User: What is the target, and where does the binder sit on it? These are the starting sequences.

Target: MRSFLKPSRMTLMERLALHVKKDIALEAKDFSSEPGVLQKVGLHFIKVEEQYFIPGSLQEIVLLGTPPKHTGSNVVVRSTYRGNITGKILRTGTDFVELLIPTTEEDERDWVLIPYINVISIEKS

Starting binder: MKIIIPPFKTEESLEAFIRDVLEDMMEDNKMTEEQLKEEKDVFKKAGSKYFPESEVERVFNKVIKELFS

In silico complex, binder last:
């Protein structure tokens, strides 16, 4: 078994493959999807509600469902698209970061994957 | 820790994406050659973040020709 398939060393595509048949939402510069089922992860695409996307070209991907209750490190992620994002880091892959981001609603948290193309820096806080 | 990954920058990666998606459309959605050609503008818009639309169109047409020749 290859060690780079562990969560901390996986690619964004490999991470998304673990969420197949679950709901996600997609954010891009001029596009926000409604929640939809992640149907398939191909070699170079994901398929959501019969539409095809390149995950690395999105600003972020919201994983819907029950996020882990992990108490990972607090970080500030400086993004290219919405400034500084404060949250708890769950893992870093080869090309993405996975975060729990607090919302304004009663300790609810957004469970988010952000491709590194949209990340300027990640700093512990 | 600061990590910078360059964007999708090569015609080869664009071609790989288009081929992979068109093959999935043929296999899973049972789309015909004519139905695939109708999706050209969708691919041009999707690829235009990284390439001129004319280049995306050229690669799309190349892949269609290869799949159906």
């Amino acid at each position: 078994m290859r060690s780079f398939l562990k969560p901390s060393r996986m690619t964004l595509m490999e991470r998304l493959a673990l969420h197949v048949k679950k709901d996600i939402a997609l954010e891009a510069k001029d596009f926000s999807s409604e929640p939809g089922v992640l149907q398939k992860v191909g070699l170079h695409f994901i398929k959501v509600e019969e539409q095809y996307f390149i995950p690395g070209s999105l600003q972020e991907i919201v994983l819907l469902g029950t996020p882990p209750k992990h108490t990972g490190s607090n970080v500030v992620v400086r993004s290219t698209y919405r400034g500084n994002i404060t949250g708890k880091i769950l893992r870093t892959g080869t090309d993405f970061v996975e975060l729990l981001i607090p919302t304004t609603e009663e300790d609810e948290r957004d469970w988010v994957l952000i491709p590194y193309i949209n990340v300027i820096s990640i700093e512990k806080s | 820790m600061k990590i910078i990954i360059p964007p999708f920058k090569t015609e080869e990666s664009l071609e790989a994406f288009i081929r992979d998606v068109l093959e999935d459309m043929m296999e899973d959605n049972k789309m015909t050659e004519e139905q695939l050609k109708e999706e050209k503008d969708v691919f041009k818009k999707a690829g235009s973040k990284y390439f001129p639309e004319s280049e995306v169109e050229r690669v799309f047409n190349k892949v269609i020709k290869e799949l159906f020749s």

Reply: The target is a DUF2642 domain-containing protein from Paenibacillus. Its site combines the aromatic and aliphatic residues F45, Y52 and I54 with a loop carrying L43 and H44, and the positively charged K40 and K47. The 69-residue minibinder starts with its first helix lying across this surface. All structures and binding effects here are computed, not measured. Each step makes one mutation in the template, meaning the best binder so far.

User: Does F17→N do anything to binding at all?

Reply: Yes, it is predicted to weaken it, so the template stays. Binder F17, in the first helix, rests against target F45 and I54. With asparagine, the binder has no reliable modelled placement. Putting a polar amide against those hydrophobic side chains is probably unfavourable.

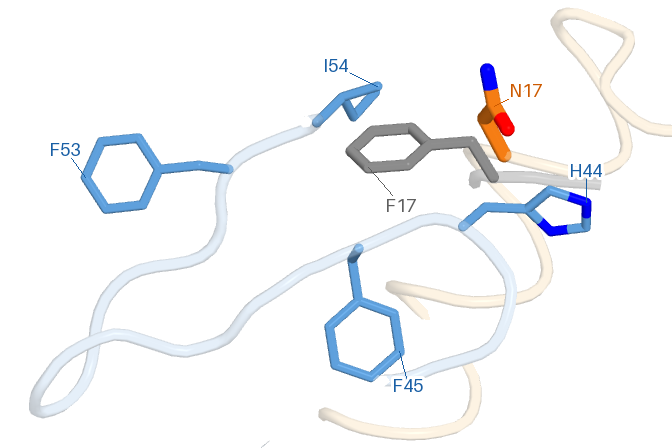
F17→N near target H44, F45, F53 and I54, with the old side chain gray, the new one orange and target residues blue. Only one of the repeated predictions is pictured each time, with dashes for its possible hydrogen bonds; some don't hold up in repeat predictions, and the text doesn't count them.

User: If we make Y50→N, do we lose affinity?

Reply: No, predicted affinity is about the same, and the template is unchanged. Binder loop residue Y50 touches target S57, whereas asparagine finds no lasting partner. Target K47 also trades a hydrogen bond with binder N29 for a salt bridge with binder D28. The tyrosine contact seems dispensable in this template.

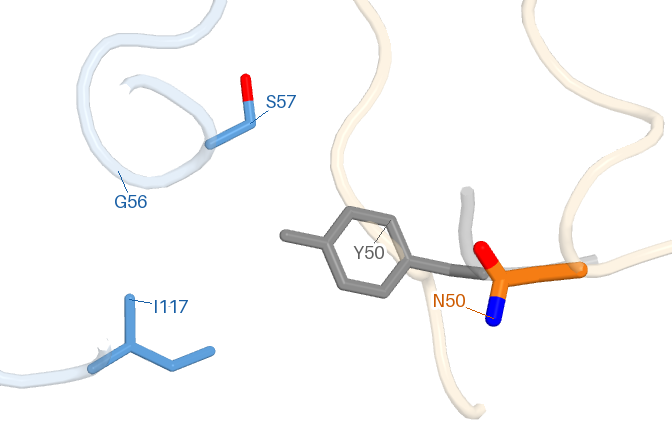
Y50→N beside target G56, S57 and I117.

User: Is binding to the target diminished in the K2→L variant?

Reply: No, predicted binding is essentially undiminished, though the mutation is not kept. K2, in the binder's N-terminal loop, has no stable contact. With leucine, the binder shifts and forms a backbone-to-backbone hydrogen bond from this position to target Y52, with no evident net benefit.

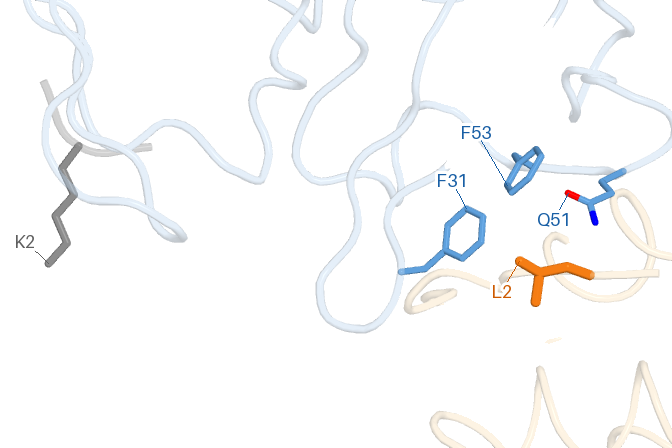
K2→L near target F31, Q51 and F53, with the old binder laid onto the new pose.

User: How would you characterise the impact of I3→N on the bound state?

Reply: Its predicted stability is about the same, so I3 stays. This binder loop residue only grazes target Y116 and V119. Asparagine makes no persistent contact and the binder moves, but there was apparently little to lose.

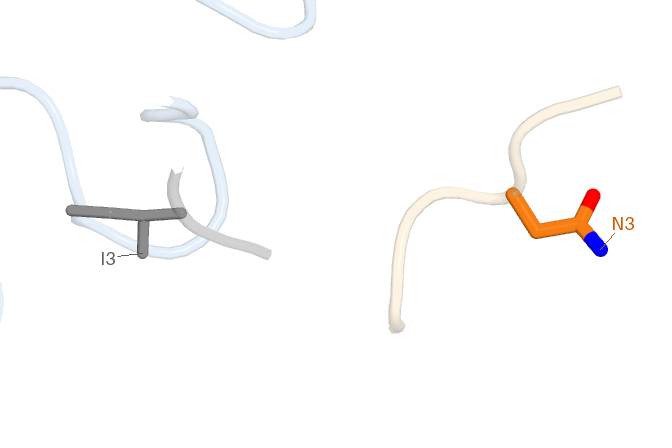
I3→N, with the old binder laid onto the new pose and no target residue close enough to draw.

User: Does N29→G weaken or strengthen the association with the target?

Reply: It does neither in the prediction, and is not adopted. Binder N29, in the first helix, hydrogen-bonds to target K47. Glycine gives up that bond, which suggests it contributes little.

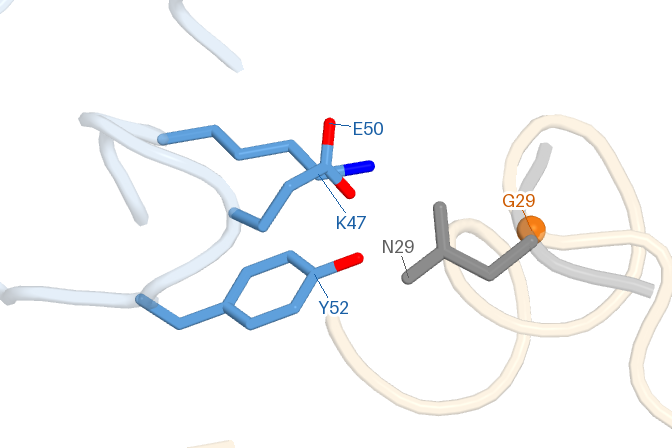
N29→G near target K47, E50 and Y52.

User: Does F17→V do anything to binding?

Reply: Yes, it greatly strengthens predicted binding, and this variant becomes the template. Where phenylalanine lies against target F45 and I54, valine meets H44 and I54. The binder repositions: its I4 reaches target Q51 and its P6 meets target F31 and F53, while its A16 leaves target H44. Given the asparagine result, the position seems to suit a side chain that is both compact and hydrophobic, perhaps letting the N-terminal loop settle against the target.

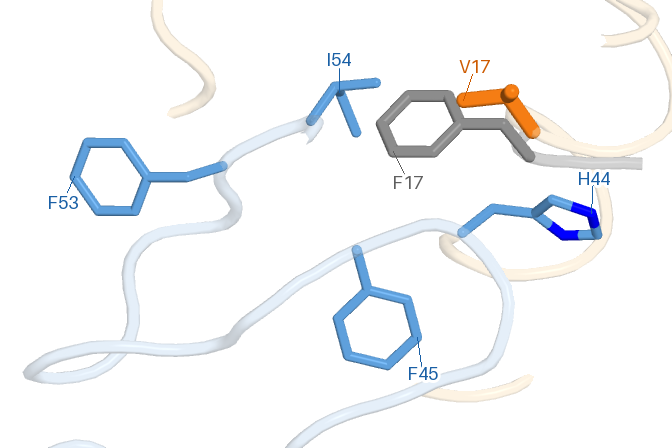
F17→V among target H44, F45, F53 and I54.

User: If we make M25→Y, do we lose affinity?

Reply: No, we gain a great deal of predicted affinity, and the template now carries V17 and Y25. Both methionine and tyrosine at this helix position lean on target Y52, but the tyrosine variant adds a backbone hydrogen bond to it. Binder I5, A16 and D20 gain contacts with target I54, H44 and L43 respectively, while binder N29 loses hydrogen bonds to target K47 and Y52. A broad aromatic ring may complement target Y52 better than a flexible methionine.

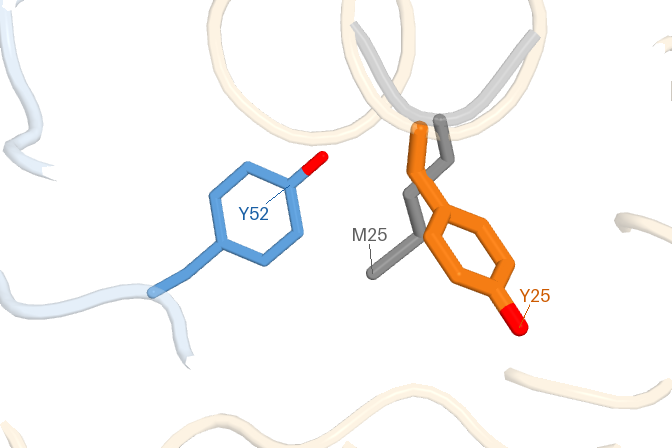
M25→Y beside target Y52.

User: Is binding diminished in the I5→Y variant?

Reply: Yes, predicted binding is greatly diminished, so I5 stays. This binder loop residue nestles against target Y52 and I54. Tyrosine instead meets target F53 and pairs its backbone with Y52. The binder shifts, its I3 loses target Y52, and its I4 loses both target Q51 and the backbone bond to Y52. The larger ring seems to push the segment out of register.

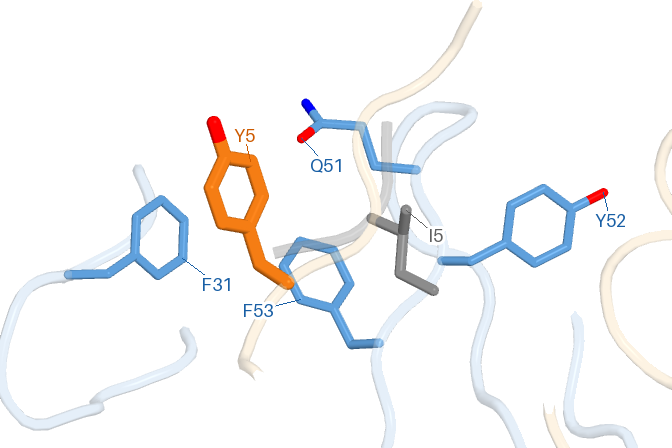
I5→Y near target F31, Q51, Y52 and F53, with the old binder laid onto the new pose.

User: What is the impact of V17→F on the bound state?

Reply: The modelled bound state is strongly destabilised, and valine is retained. Restoring phenylalanine keeps the contact with target I54 but drops H44. The binder shifts: its K2 gains target Q51 and its I4 gains target F31 and F53, but its I3 and I5 leave target Y52, and I5 also leaves target I54. Bulk here again appears to affect how the N-terminal loop sits.

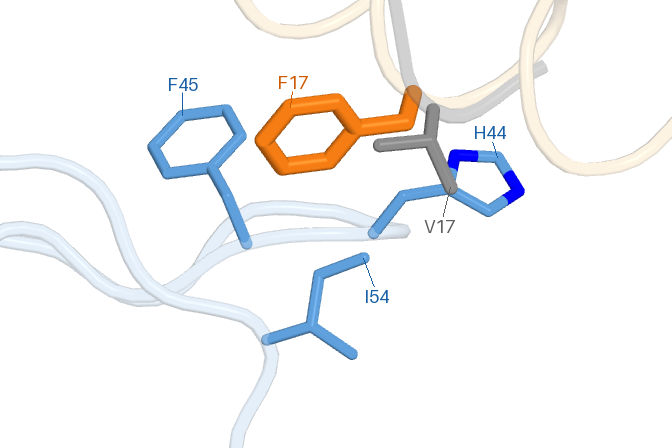
V17→F near target H44, F45 and I54.

User: Does D28→T weaken or strengthen the association?

Reply: Neither, by prediction, so the template stands. Binder D28, in the first helix, forms a salt bridge with target K47, which threonine only brushes. Binder E11 also loses target I117. The bridge may be expendable because binder D24 pairs with the same lysine.

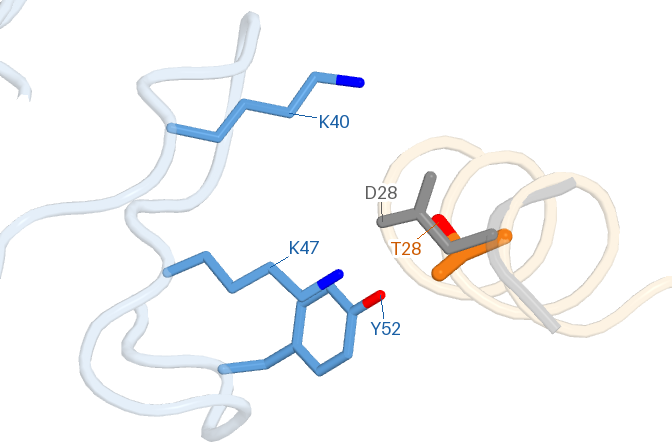
D28→T near target K40, K47 and Y52.

User: Does D20→E affect binding at all?

Reply: Yes, it is predicted to weaken it, and D20 stays. This helix aspartate hydrogen-bonds to the backbone of target L43 and H44 and fits against both residues and F45. Glutamate keeps those bonds, adds one to H44 and reaches target G42, but binder E11 and K49 lose close contact with target I117 and D30 respectively. The extra length may disturb the fit elsewhere.

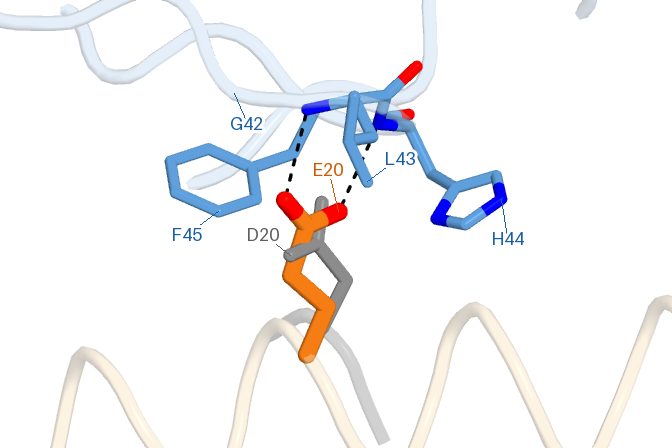
D20→E beside target G42, L43, H44 and F45.

User: If we make P6→F, does affinity fall?

Reply: Yes, predicted affinity falls sharply, so proline stays. Binder P6, in the N-terminal loop, sits against the rings of target F31 and F53. Phenylalanine goes to target A28 and S57 instead, and the hydrogen bonds from binder E12 to target H44 and binder Y50 to target D30 disappear. Proline's small, rigid ring probably fits this aromatic patch while shaping the loop.

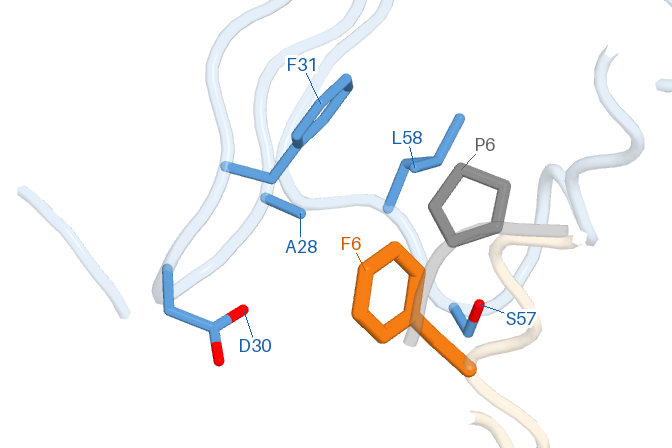
P6→F near target A28, D30, F31 and S57, with the old binder laid onto the new pose.

User: Is binding diminished in the I3→F variant?

Reply: Yes, greatly diminished in the prediction, so the mutation is dropped. Either side chain at this loop position touches target Y52, yet with phenylalanine binder K49 loses its close fit with target D30 and binder Y50 its hydrogen bond to it. The local contacts do not explain so large an effect.

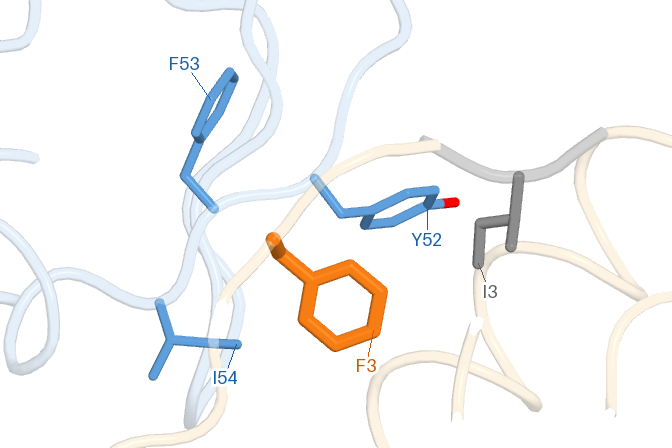
I3→F near target Y52, F53 and I54, with the old binder laid onto the new pose.

User: How does T10→M affect the bound state?

Reply: It is predicted to destabilise it severely, and T10 is retained. This binder loop residue merely skims target I54, and methionine has no consistent contact. However, the binder shifts, pulling its I4 from target Q51 and its I5 from target Y52 and I54. Threonine may matter mainly for the loop's shape.

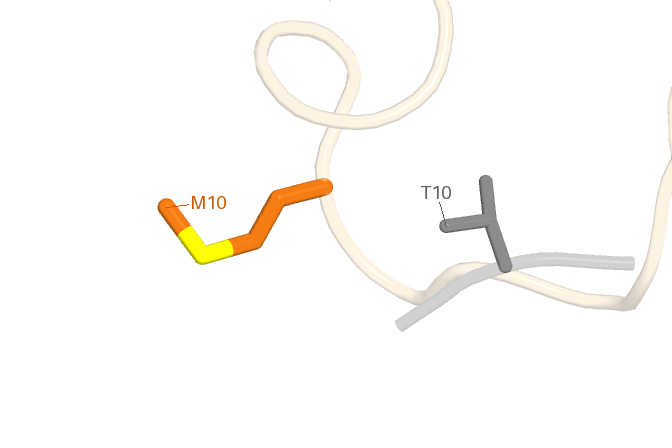
T10→M, with the old binder laid onto the new pose and no target residue close enough to draw.

User: Does K9→V weaken or strengthen the association?

Reply: It weakens the predicted association considerably, so K9 stays. This binder loop residue hydrogen-bonds through its backbone to target S57. Valine scarcely reaches S57, and binder E12 gains contact with target H44 while binder E11 loses target I117. A branched side chain may disfavour the backbone geometry that the bond needs.

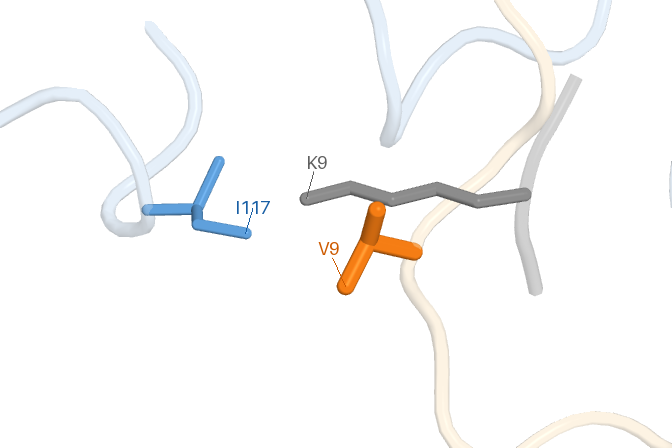
K9→V near target I117.

User: Does F8→V do anything to binding?

Reply: Yes, it greatly weakens predicted binding, and is not kept. Binder F8 reaches from the loop to target I54, whereas valine holds no contact. The binder slides so that its M1 and K2 engage the target's Q51–Y52 stretch, while its I4 loses Q51 and its I5 loses Y52 and I54. Valine is probably too short to anchor the loop.

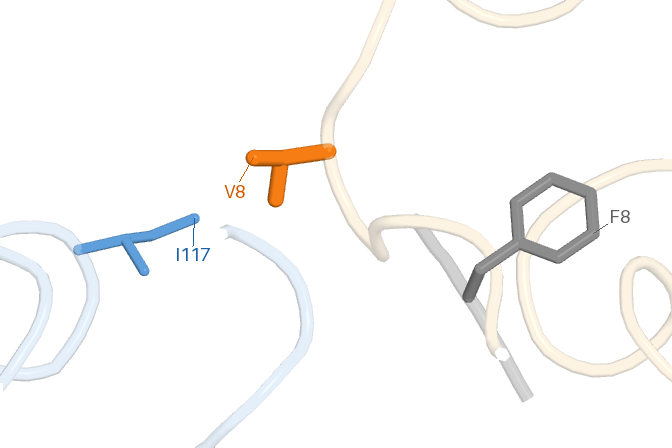
F8→V near target I117, with the old binder laid onto the new pose.

User: If we make F8→K, do we lose affinity?

Reply: Yes, computed affinity drops steeply, and F8 stays. Lysine also loses target I54, and in the shifted complex binder I4, I5 and P6 part from target Q51, Y52 and F31 respectively. Together with valine, this suggests the position needs both size and hydrophobicity.

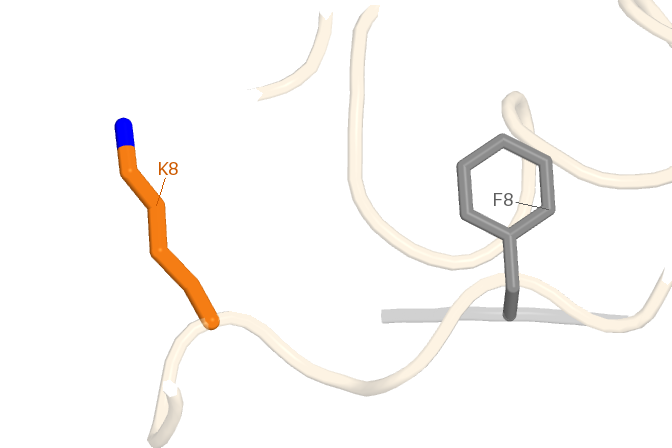
F8→K, with the old binder laid onto the new pose and no target residue close enough to draw.

User: Is binding diminished in the K49→A variant?

Reply: No, predicted binding is about the same, and the template is unchanged. Binder loop residue K49 forms a salt bridge with target D30, which alanine cannot. Binder E12 gains contact with target H44, while binder E11 and D20 lose close contact with target I117 and L43 respectively. This charge pair seems to add little.

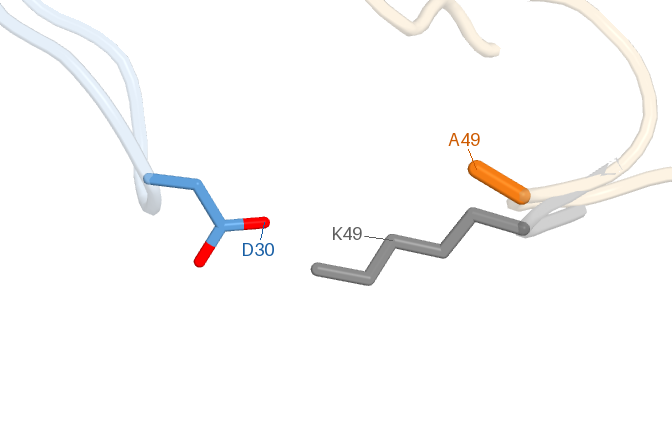
K49→A beside target D30.

User: Which design comes out best overall?

Reply: The one carrying F17→V and M25→Y. It is predicted to bind far better than the start, with a confidently modelled interface.

Final binder: MKIIIPPFKTEESLEAVIRDVLEDYMEDNKMTEEQLKEEKDVFKKAGSKYFPESEVERVFNKVIKELFS

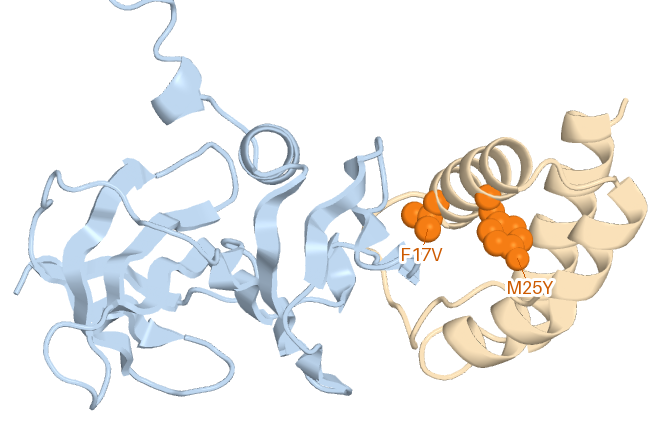
The whole final complex, with the target pale blue, the binder pale orange and the side chains that differ from the start as orange spheres.

User: What does this target want from a binder?

Reply: The predictions favour a helix and an N-terminal loop that fit the target together. On the binder's helix, they favour compact, hydrophobic V17 against target H44 and I54, aromatic Y25 against target Y52, and short, acidic D20 at the backbone of target L43 and H44. Binder V21 covers target F45 and Y52, and binder D24 pairs with target K40 and K47, though neither is tested by mutation.

In the loop, they favour binder I3 and I5 against target Y52, with the I4 backbone bonded to it. Binder P6 suits target F31 and F53, large hydrophobic F8 suits target I54, and K9 and T10 appear to support the loop's shape.

They argue against a polar or bulky residue at binder position 17, a longer acid at 20, aromatic rings at 3, 5 or 6, a small or charged residue at 8, valine at 9 and methionine at 10. The salt bridges from binder D28 and K49 can each be given up at little predicted cost.